# Fitting a minibinder to peroxiredoxin-B

How do you cover a small nonpolar patch surrounded by charge? On putative peroxiredoxin-B from *Candida boidinii*, the site combines a helix bearing proline, leucine and isoleucine with a border rich in lysine. A binder must shield the nonpolar atoms from water while leaving the charges solvated or paired.

Target sequence: APIKRGDRFPTTDDVYYIPPEGGEPGAFELSKFVKTKKFVVVSVPGAFTPPCTEQHLPGYIKNLPRILSKGVDFVLVITQNDPFVLKGWKKELGAADAKKLIFVSDPNLKLTKKLGSTIDLSSIGLGTRSGRLALIVNRSGIVEYAAIENGGEVDVSTAQKIIAKL

Starting 65-residue minibinder: SLVDFFPNVEEALEFMEAVVRRAEREFGRKYRKDELFDYLEEAAERARSAEEAAELLLEKLRSLQ

Modelled complex:
């Protein structure tokens, strides 16, 4: 079942990123932040795809200061693509130096499966991916708000919708 | 968006925090960062520059004194 408000946010250390200082991919220690940090999660089907690049992520970039000002420690962008792809995509979005907008690879879909949000996009050559959603996770590790898209649209998981719930 | 006036989001954030400090110095009181950031983004929709947005915010705060 998809993650919902009131659920405990799941952890896995099988997620990866390239740290702000650059270099090689490493594990993102998500378990260190669950229950200690307040964060927003944005899960998307794929880096460089037009809906994610043109409709979904720009709002989070433009509104990052507002999101952080409402007590959010960071925004976590999750997708299946590898960390090198995510680094390139973050640069394409104009957000290469946004340290509090963290792009994290879920290459084996372990986190996505725990969130109940896998989507099969094999018919268009993308394989199994993360469905589109946004979450607010509080400092007790509880999902305070969950916006799950019911299809390919960018509707309930926008930055403006999340800001309204912060 | 205010971020559009800057080469990157970090510079926009630095500017927005500086505007909060300007407001606190001018009015002798503390302000909630989240409230002022919201006003600043609203002002930015009508402004031609980041400094114009800051001035619109300060004008709004003067009207509330």
């Amino acid at each position: 079942a998809p993650i919902k408000r009131g659920d405990r946010f799941p952890t896995t250390d099988d997620v990866y990123y390239i740290p702000p200082e650059g270099g090689e991919p490493g594990a993102f220690e998500l378990s260190k932040f669950v229950k200690t940090k307040k964060f927003v999660v944005v899960s998307v089907p794929g880096a460089f795809t037009p809906p994610c690049t043109e409709q979904h992520l720009p709002g989070y970039i433009k509104n990052l200061p507002r999101i952080l000002s409402k007590g959010v420690d960071f925004v976590l962008v999750i997708t299946q693509n590898d960390p090198f792809v995510l680094k390139g995509w973050k640069k394409e979005l104009g957000a290469a130096d946004a340290k509090k907008l963290i792009f994290v690879s879920d290459p084996n879909l372990k986190l996505t499966k725990k969130l109940g949000s896998t989507i099969d996009l094999s018919s268009i050559g993308l394989g199994t991916r993360s469905g589109r959603l946004a979450l607010i996770v509080n400092r007790s590790g509880i999902v305070e708000y969950a916006a799950i898209e019911n299809g390919g649209e960018v509707d309930v998981s926008t930055a403006q919708k999340i800001i309204a719930k912060l | 968006s205010l971020v559009d006036f800057f080469p990157n989001v970090e510079e926009a954030l630095e500017f927005m925090e500086a505007v909060v400090r300007r407001a606190e110095r001018e009015f002798g009181r503390k302000y909630r960062k989240d409230e002022l950031f919201d006003y600043l983004e609203e002002a930015a929709e009508r402004a031609r520059s980041a400094e114009e947005a800051a001035e619109l915010l300060l004008e709004k705060l003067r009207s509330l004194q």

Every structure here is modelled, and every binding verdict is a prediction drawn from the modelled interface rather than a measurement. Each variant is made from, and compared with, the best design so far, called the incumbent. Target residues are always marked as such; all other positions belong to the binder.

## Variant 1

Q: Are S to A at position 1 and L to F at position 13 expected to increase affinity?

A: No; a large decrease is expected. In the starting design, S1 hydrogen-bonds to the backbone of target K62, and L13, in helix 1, rests on target P65. The variant has no reliable bound arrangement. A rigid ring may crowd position 13, but the two effects cannot be separated.

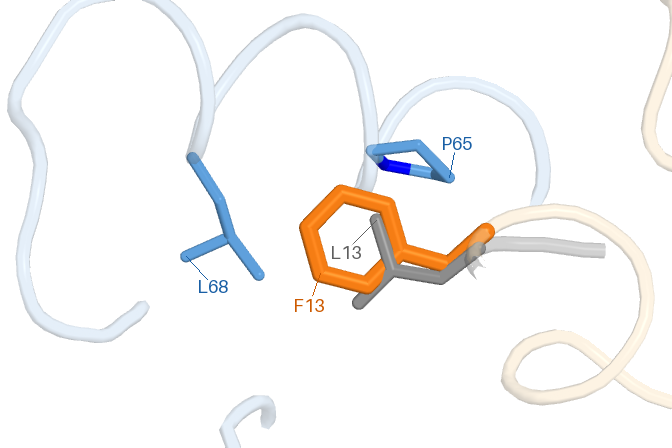
L to F at position 13 near target P65 and L68, with the old side chain gray, the new one orange and target residues blue. These views use one predicted model apiece and draw its polar contacts as dashes; only those that persist from model to model count as bonds in the text.

## Variant 2

Q: What does L to V at position 13 do to binding?

A: It greatly enhances predicted binding, and this variant becomes the incumbent. Where L13 touches only target P65, V13 meets target L64, P65 and L68. Elsewhere, V9 reaches target I61 and E14 forms a salt bridge with target K99, while S1 and D4 release target K62. The shorter side chain probably lets helix 1 settle more snugly onto the nonpolar patch.

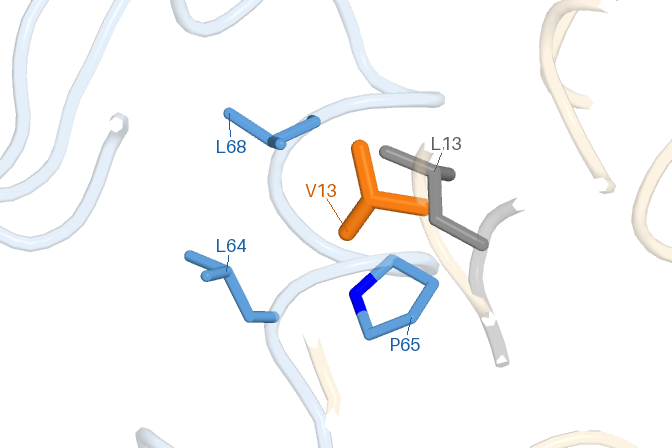
L to V at position 13, with target L64, P65 and L68.

## Variant 3

Q: Do S to Q at position 1, V to E at position 9, K to L at position 33 and F to Y at position 37 help, hinder, or neither?

A: They are predicted to hinder greatly, and no dependable complex emerges. The incumbent's V9 sits against target I61, L64 and P65, where burying a carboxylate should be costly. That makes E9 a suspect, although the replaced K33 and F37 also contact the target.

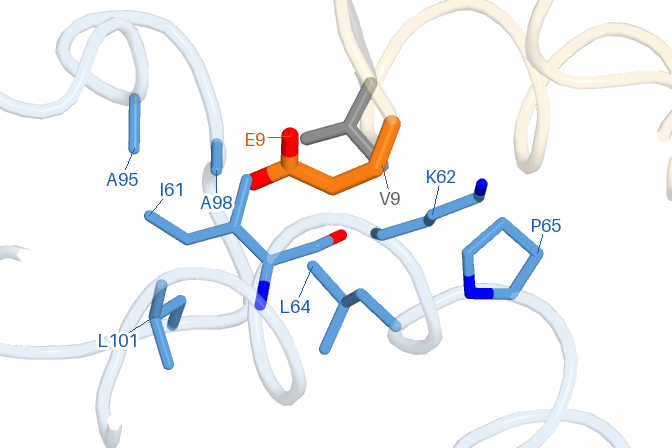
V to E at position 9, overlaid on the incumbent's pose near target I61, L64 and P65.

## Variant 4

Q: Do E to Q at position 10 and E to S at position 14 impair binding?

A: Yes, predicted binding is impaired. Q10 keeps the hydrogen bond to the backbone of target K99 but loses touch with target A98. S14, short and neutral, gives up the salt bridge to target K99. Removing two negative charges beside a lysine may explain the decline.

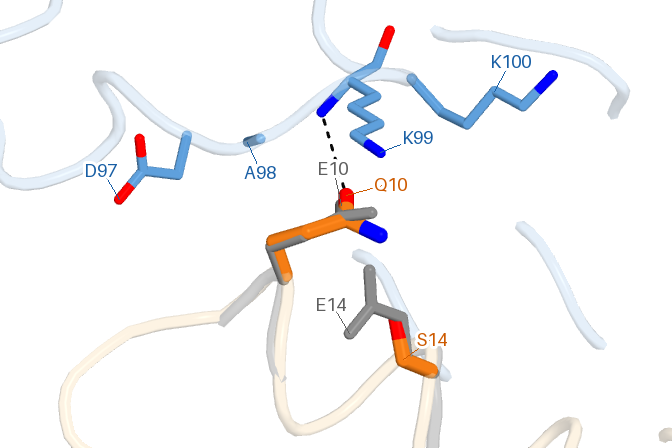
E to Q at position 10 and E to S at position 14, beside target D97 through K100.

## Variant 5

Q: Should V to I at position 9 and E to K at position 41 raise affinity?

A: No; a steep drop is expected, with no trustworthy placement of the binder. Isoleucine adds a carbon where V9 already fits against the target helix, and K41 puts a positive charge near target R66, which E41 grazes. Crowding, repulsion or both could be responsible.

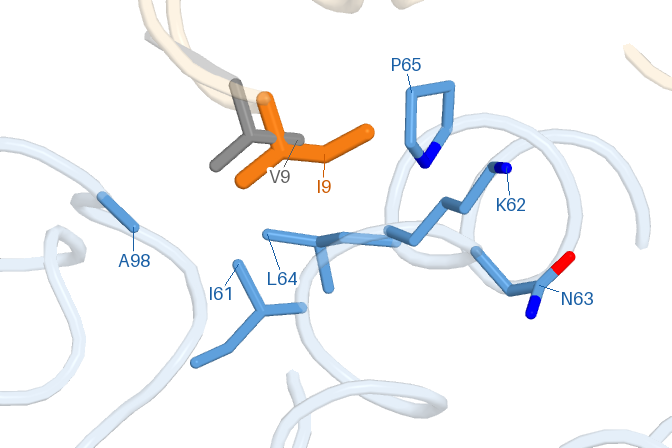
V to I at position 9, overlaid on the incumbent's pose near target I61, L64 and P65.

## Variant 6

Q: How do E to R at position 10, E to D at position 14, D to E at position 34 and E to P at position 41 affect binding?

A: They severely impair predicted binding and leave the bound geometry uncertain. R10 brings positive charge toward target K99, D14 has less reach for that lysine, E34 lengthens a side chain lying against target K70, and proline may disrupt helix 2. Any of these could contribute.

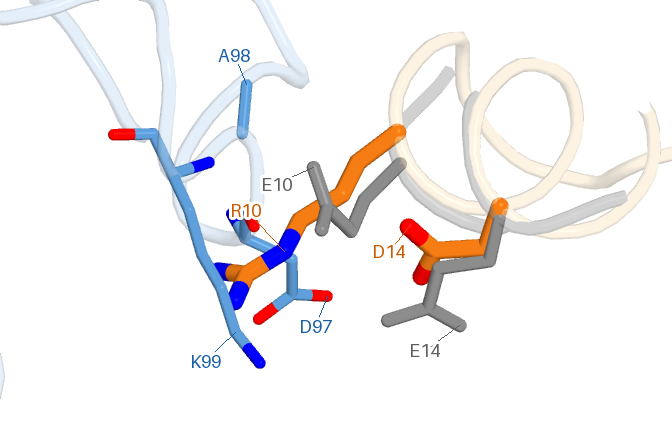
E to R at position 10 and E to D at position 14, overlaid on the incumbent's pose near target D97, A98 and K99.

## Variant 7

Q: What is your verdict on M to L at position 16 with F to I at position 37?

A: A major predicted hindrance. In the incumbent, M16 touches target P65 and F37 spreads across target P65, R66 and S69. The branched replacements may lack methionine's reach and the ring's broad face, but there is no convincing complex to inspect.

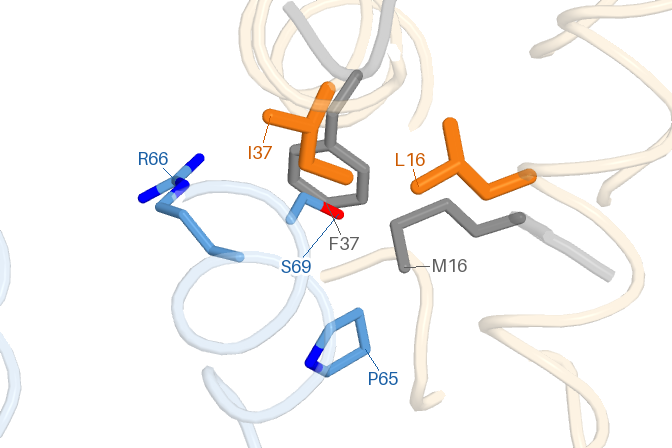
F to I at position 37 and M to L at position 16, with target P65, R66 and S69.

## Variant 8

Q: Do V to D at position 13 and F to L at position 37 weaken binding?

A: Yes, predicted binding falls sharply, and the binder finds no clear seat. Aspartate would press a charge against target L64, P65 and L68, while leucine removes the ring from helix 2. Both plausibly spoil the cover over target P65.

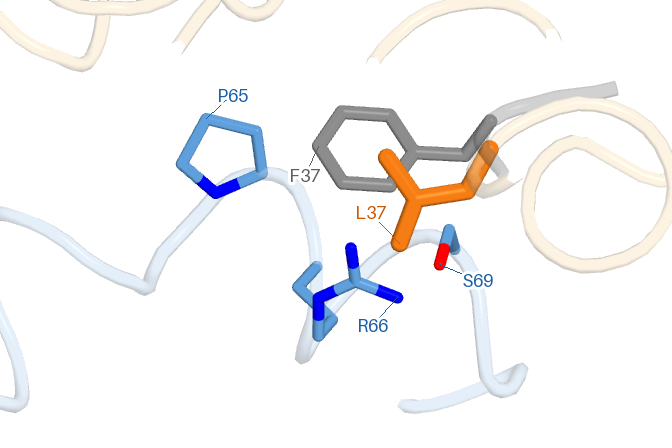
F to L at position 37, overlaid on the incumbent's pose near target P65, R66 and S69.

## Variant 9

Q: Is V to A at position 3 expected to increase affinity?

A: No; a large decrease is expected. V3, in the opening loop, leans on target K62 and P65, whereas A3 makes no lasting contact. This lone substitution suggests that valine's two extra carbons supply important packing, even from outside a helix.

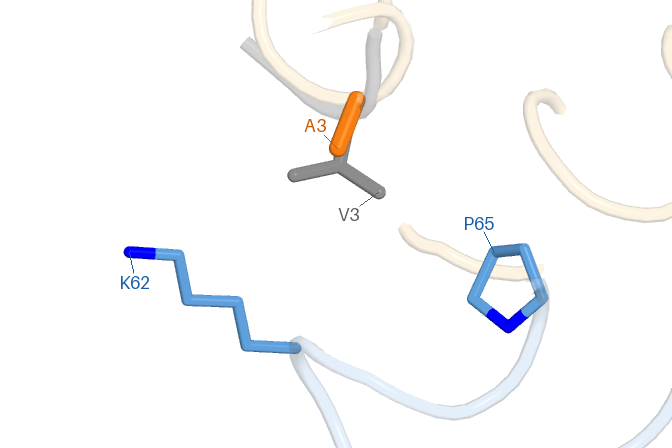
V to A at position 3, with target K62 and P65.

## Variant 10

Q: What do E to Q at position 10, E to T at position 26, F to Y at position 37 and A to P at position 50 do to binding?

A: They enhance predicted binding, and all four pass into the new incumbent. Y37 covers the same target residues as F37, Q10 retains the hydrogen bond to target K99, and positions 26 and 50 stay off the interface. E14 even loses its salt bridge, so the contacts do not explain the gain.

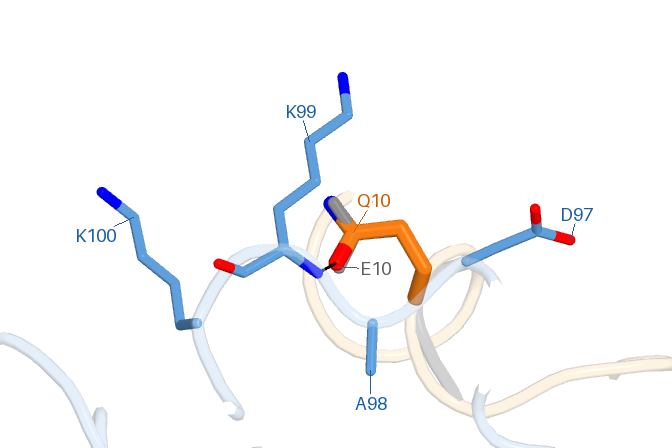
E to Q at position 10, beside target D97 through K100.

## Variant 11

Q: Are V to Y at position 13 and K to I at position 33 a help, a hindrance, or neither?

A: A large predicted hindrance, without a credible bound structure. K33 ordinarily touches target S69, so its replacement may matter. Still, both variants with a ring at position 13 fare badly, suggesting little room where valine meets the target helix.

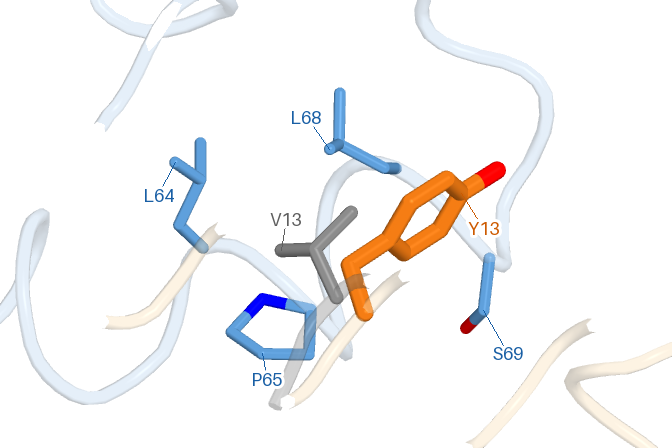
V to Y at position 13, with target L64, P65, L68 and S69.

## Variant 12

Q: Does V to F at position 9 impair binding?

A: Yes, modelled binding is greatly impaired. F9 keeps target L64 and P65 but trades target I61 for target A98 and a backbone hydrogen bond to target D97. Its neighbour Q10 loses its hold on target K99. The bulkier residue appears to shift the binder, and renewed contacts from S1 and D4 to target K62 do not compensate.

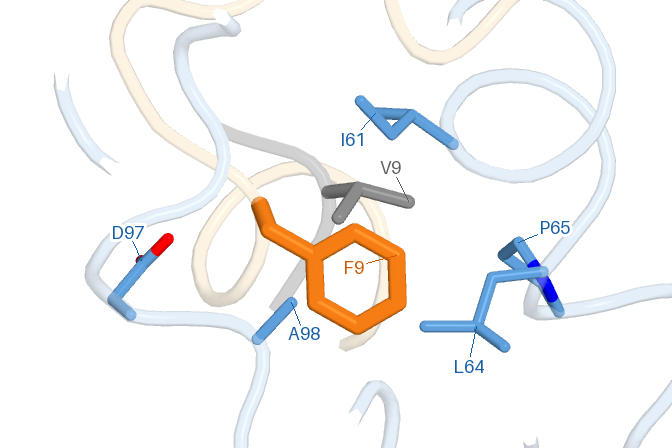
V to F at position 9, with target I61, L64, P65, D97 and A98.

## Variant 13

Q: Should E to I at position 35 increase affinity?

A: No; essentially no change is expected, and the incumbent stays. Although position 35 lies in helix 2 beside the interface residue D34, neither side chain steadily touches the target, so the added nonpolar surface presumably has nothing to cover.

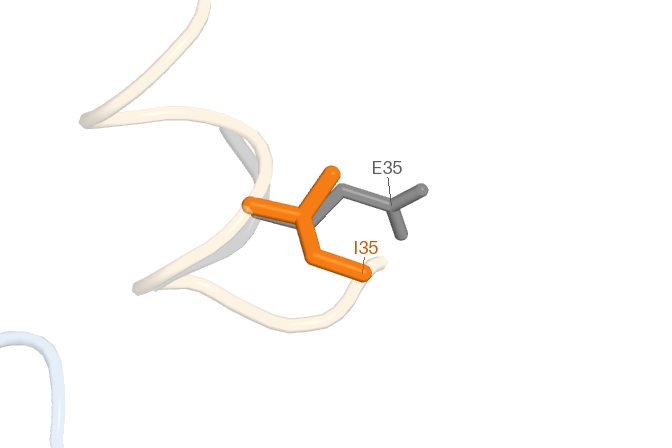
E to I at position 35, with no target residue close enough to draw.

## Variant 14

Q: What does E to Y at position 41 do to binding?

A: It strongly impairs predicted binding. Whereas E41 only brushes target R66, Y41 lies against target N63 and R66 and hydrogen-bonds to the backbone of target K62. D4 and D38 also gain salt bridges. However, V9 loses target L64 and Q10 loses its hydrogen bond to target K99, so the new contacts seem to cost helix 1 its seating.

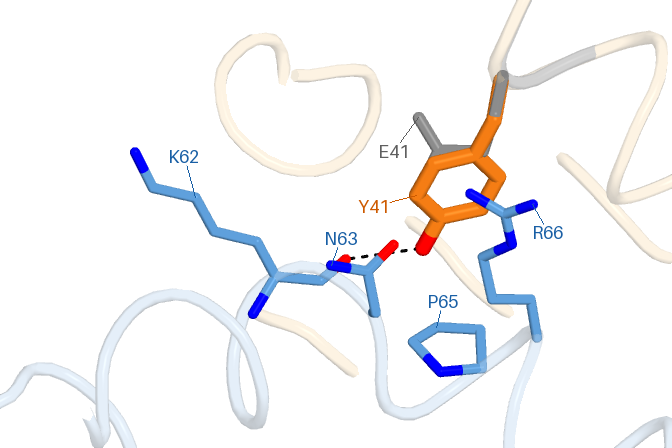
E to Y at position 41 near target K62, N63, P65 and R66, with the old binder overlaid on the new pose.

## Variant 15

Q: How would you judge V to Y at position 3, N to S at position 8, M to I at position 16 and D to F at position 34?

A: A severe predicted hindrance, with no well-defined complex. F34 cannot reproduce the salt bridge from D34 to target K70, and the substitutions at 3 and 16 alter two contacts with target P65. N8 only skims target D97. No single cause is isolated.

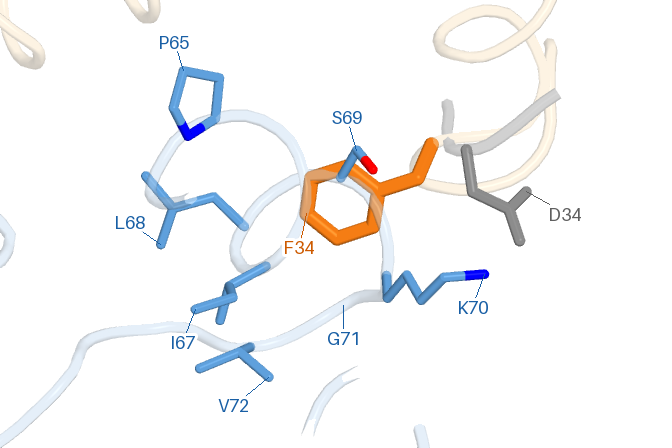
D to F at position 34, overlaid on the incumbent's pose near target S69 and K70.

## Variant 16

Q: Do M to F at position 16 and V to A at position 19 impair binding?

A: No, they improve predicted binding, and both join the incumbent. F16 rests on target S69, where M16 touched target P65. E14 regains its salt bridge to target K99, while D34 loses some packing against target S69. The ring may cover the patch's edge better, although A19, which makes no steady target contact, could help indirectly.

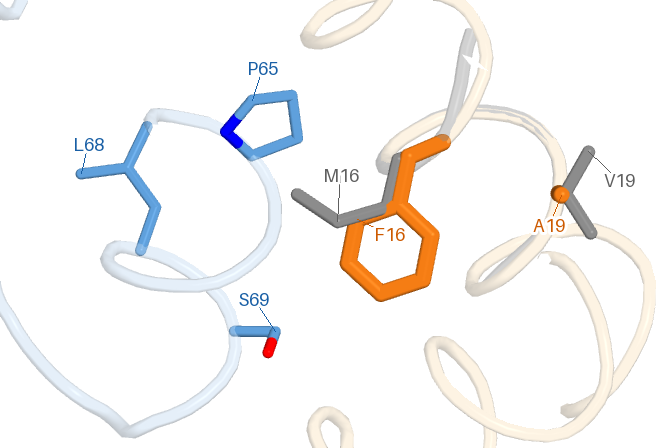
M to F at position 16 and V to A at position 19, with target P65, L68 and S69.

## Variant 17

Q: Is E to I at position 41 expected to raise affinity?

A: No; a decrease is expected. In this incumbent, E41 forms a salt bridge with target R66. Isoleucine makes only glancing contact with that arginine, so the lost charge pairing is the likely cost.

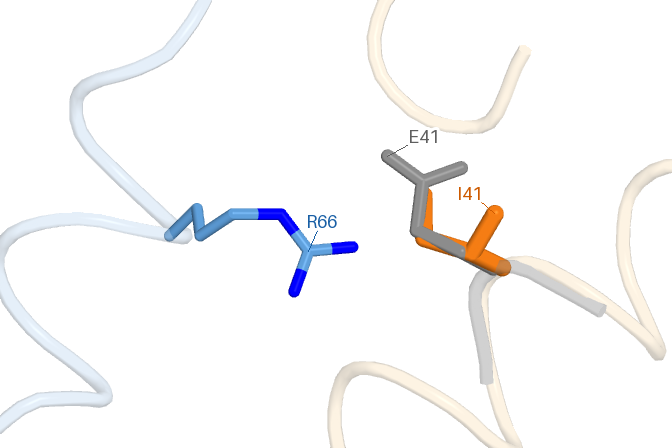
E to I at position 41, with target R66.

## Variant 18

Q: How do Q to E at position 10 and S to T at position 49 affect binding?

A: They leave predicted binding about the same, and neither is kept. E10 adds a contact with target A98 and, like Q10, hydrogen-bonds to the backbone of target K99. Loop position 49 remains off the interface. The shared hydrogen bond probably matters more than the charge at position 10.

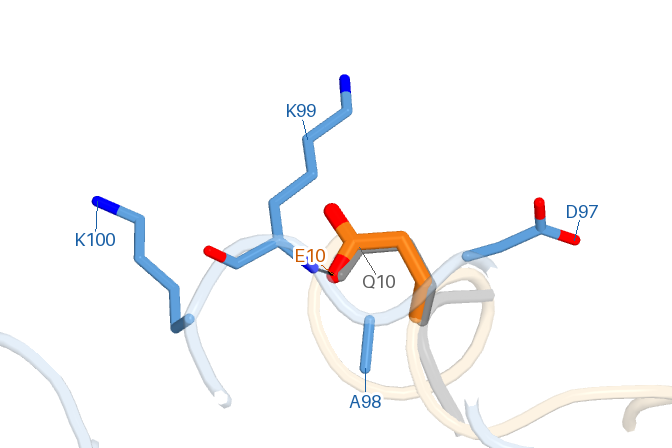
Q to E at position 10, beside target D97 through K100.

## Variant 19

Q: Is V to N at position 3 a help, a hindrance, or neither?

A: A predicted hindrance, so valine stays. N3 gains a hydrogen bond to the backbone of target K62 but gives up valine's packing against target K62 and P65. An amide must shed water to make such a bond, which may leave too little benefit to replace the nonpolar contact.

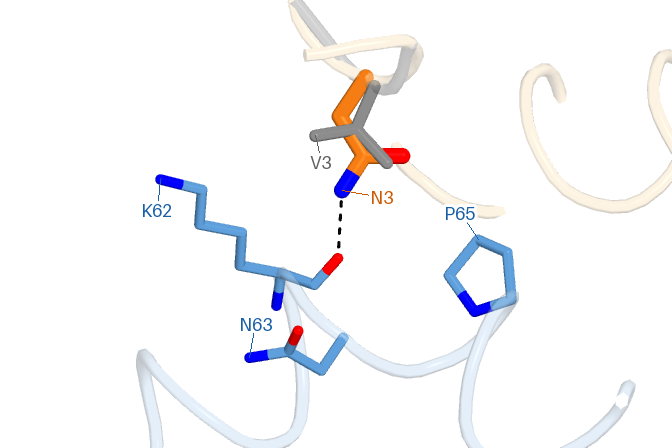
V to N at position 3, with target K62, N63 and P65.

## What this target wants

The best design is variant 16, with a confidently modelled interface and far better predicted binding than the start. It carries V13 from variant 2; Q10, T26, Y37 and P50 from variant 10; and its own F16 and A19.

Final sequence: SLVDFFPNVQEAVEFFEAAVRRAERTFGRKYRKDELYDYLEEAAERARSPEEAAELLLEKLRSLQ

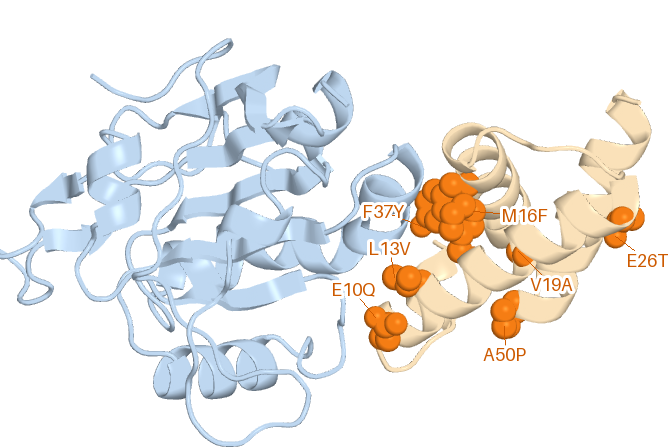
The final complex, with the target pale blue, the binder pale orange and side chains that differ from the start as orange spheres.

The predictions favor compact nonpolar side chains around target P65, specifically valine at positions 3, 9 and 13. Each is supported by a single-substitution comparison. They also favor an aromatic ring at 37 across target P65, R66 and S69, and phenylalanine at 16 beside K33 on target S69, although that evidence comes from combined substitutions.

Around this core, the favored designs use glutamine or glutamate at 10 to reach the backbone of target K99. Acidic side chains meet the positive border: E14 pairs with target K99, D34 with target K70, and D38 and E41 with target R66.

The predictions argue against extra bulk or charge at 9 and 13, a smaller or polar residue at 3, and loss of the ring at 37 or the acid at 41. They also counsel checking the whole interface after each substitution, because new contacts can come at the expense of more useful ones.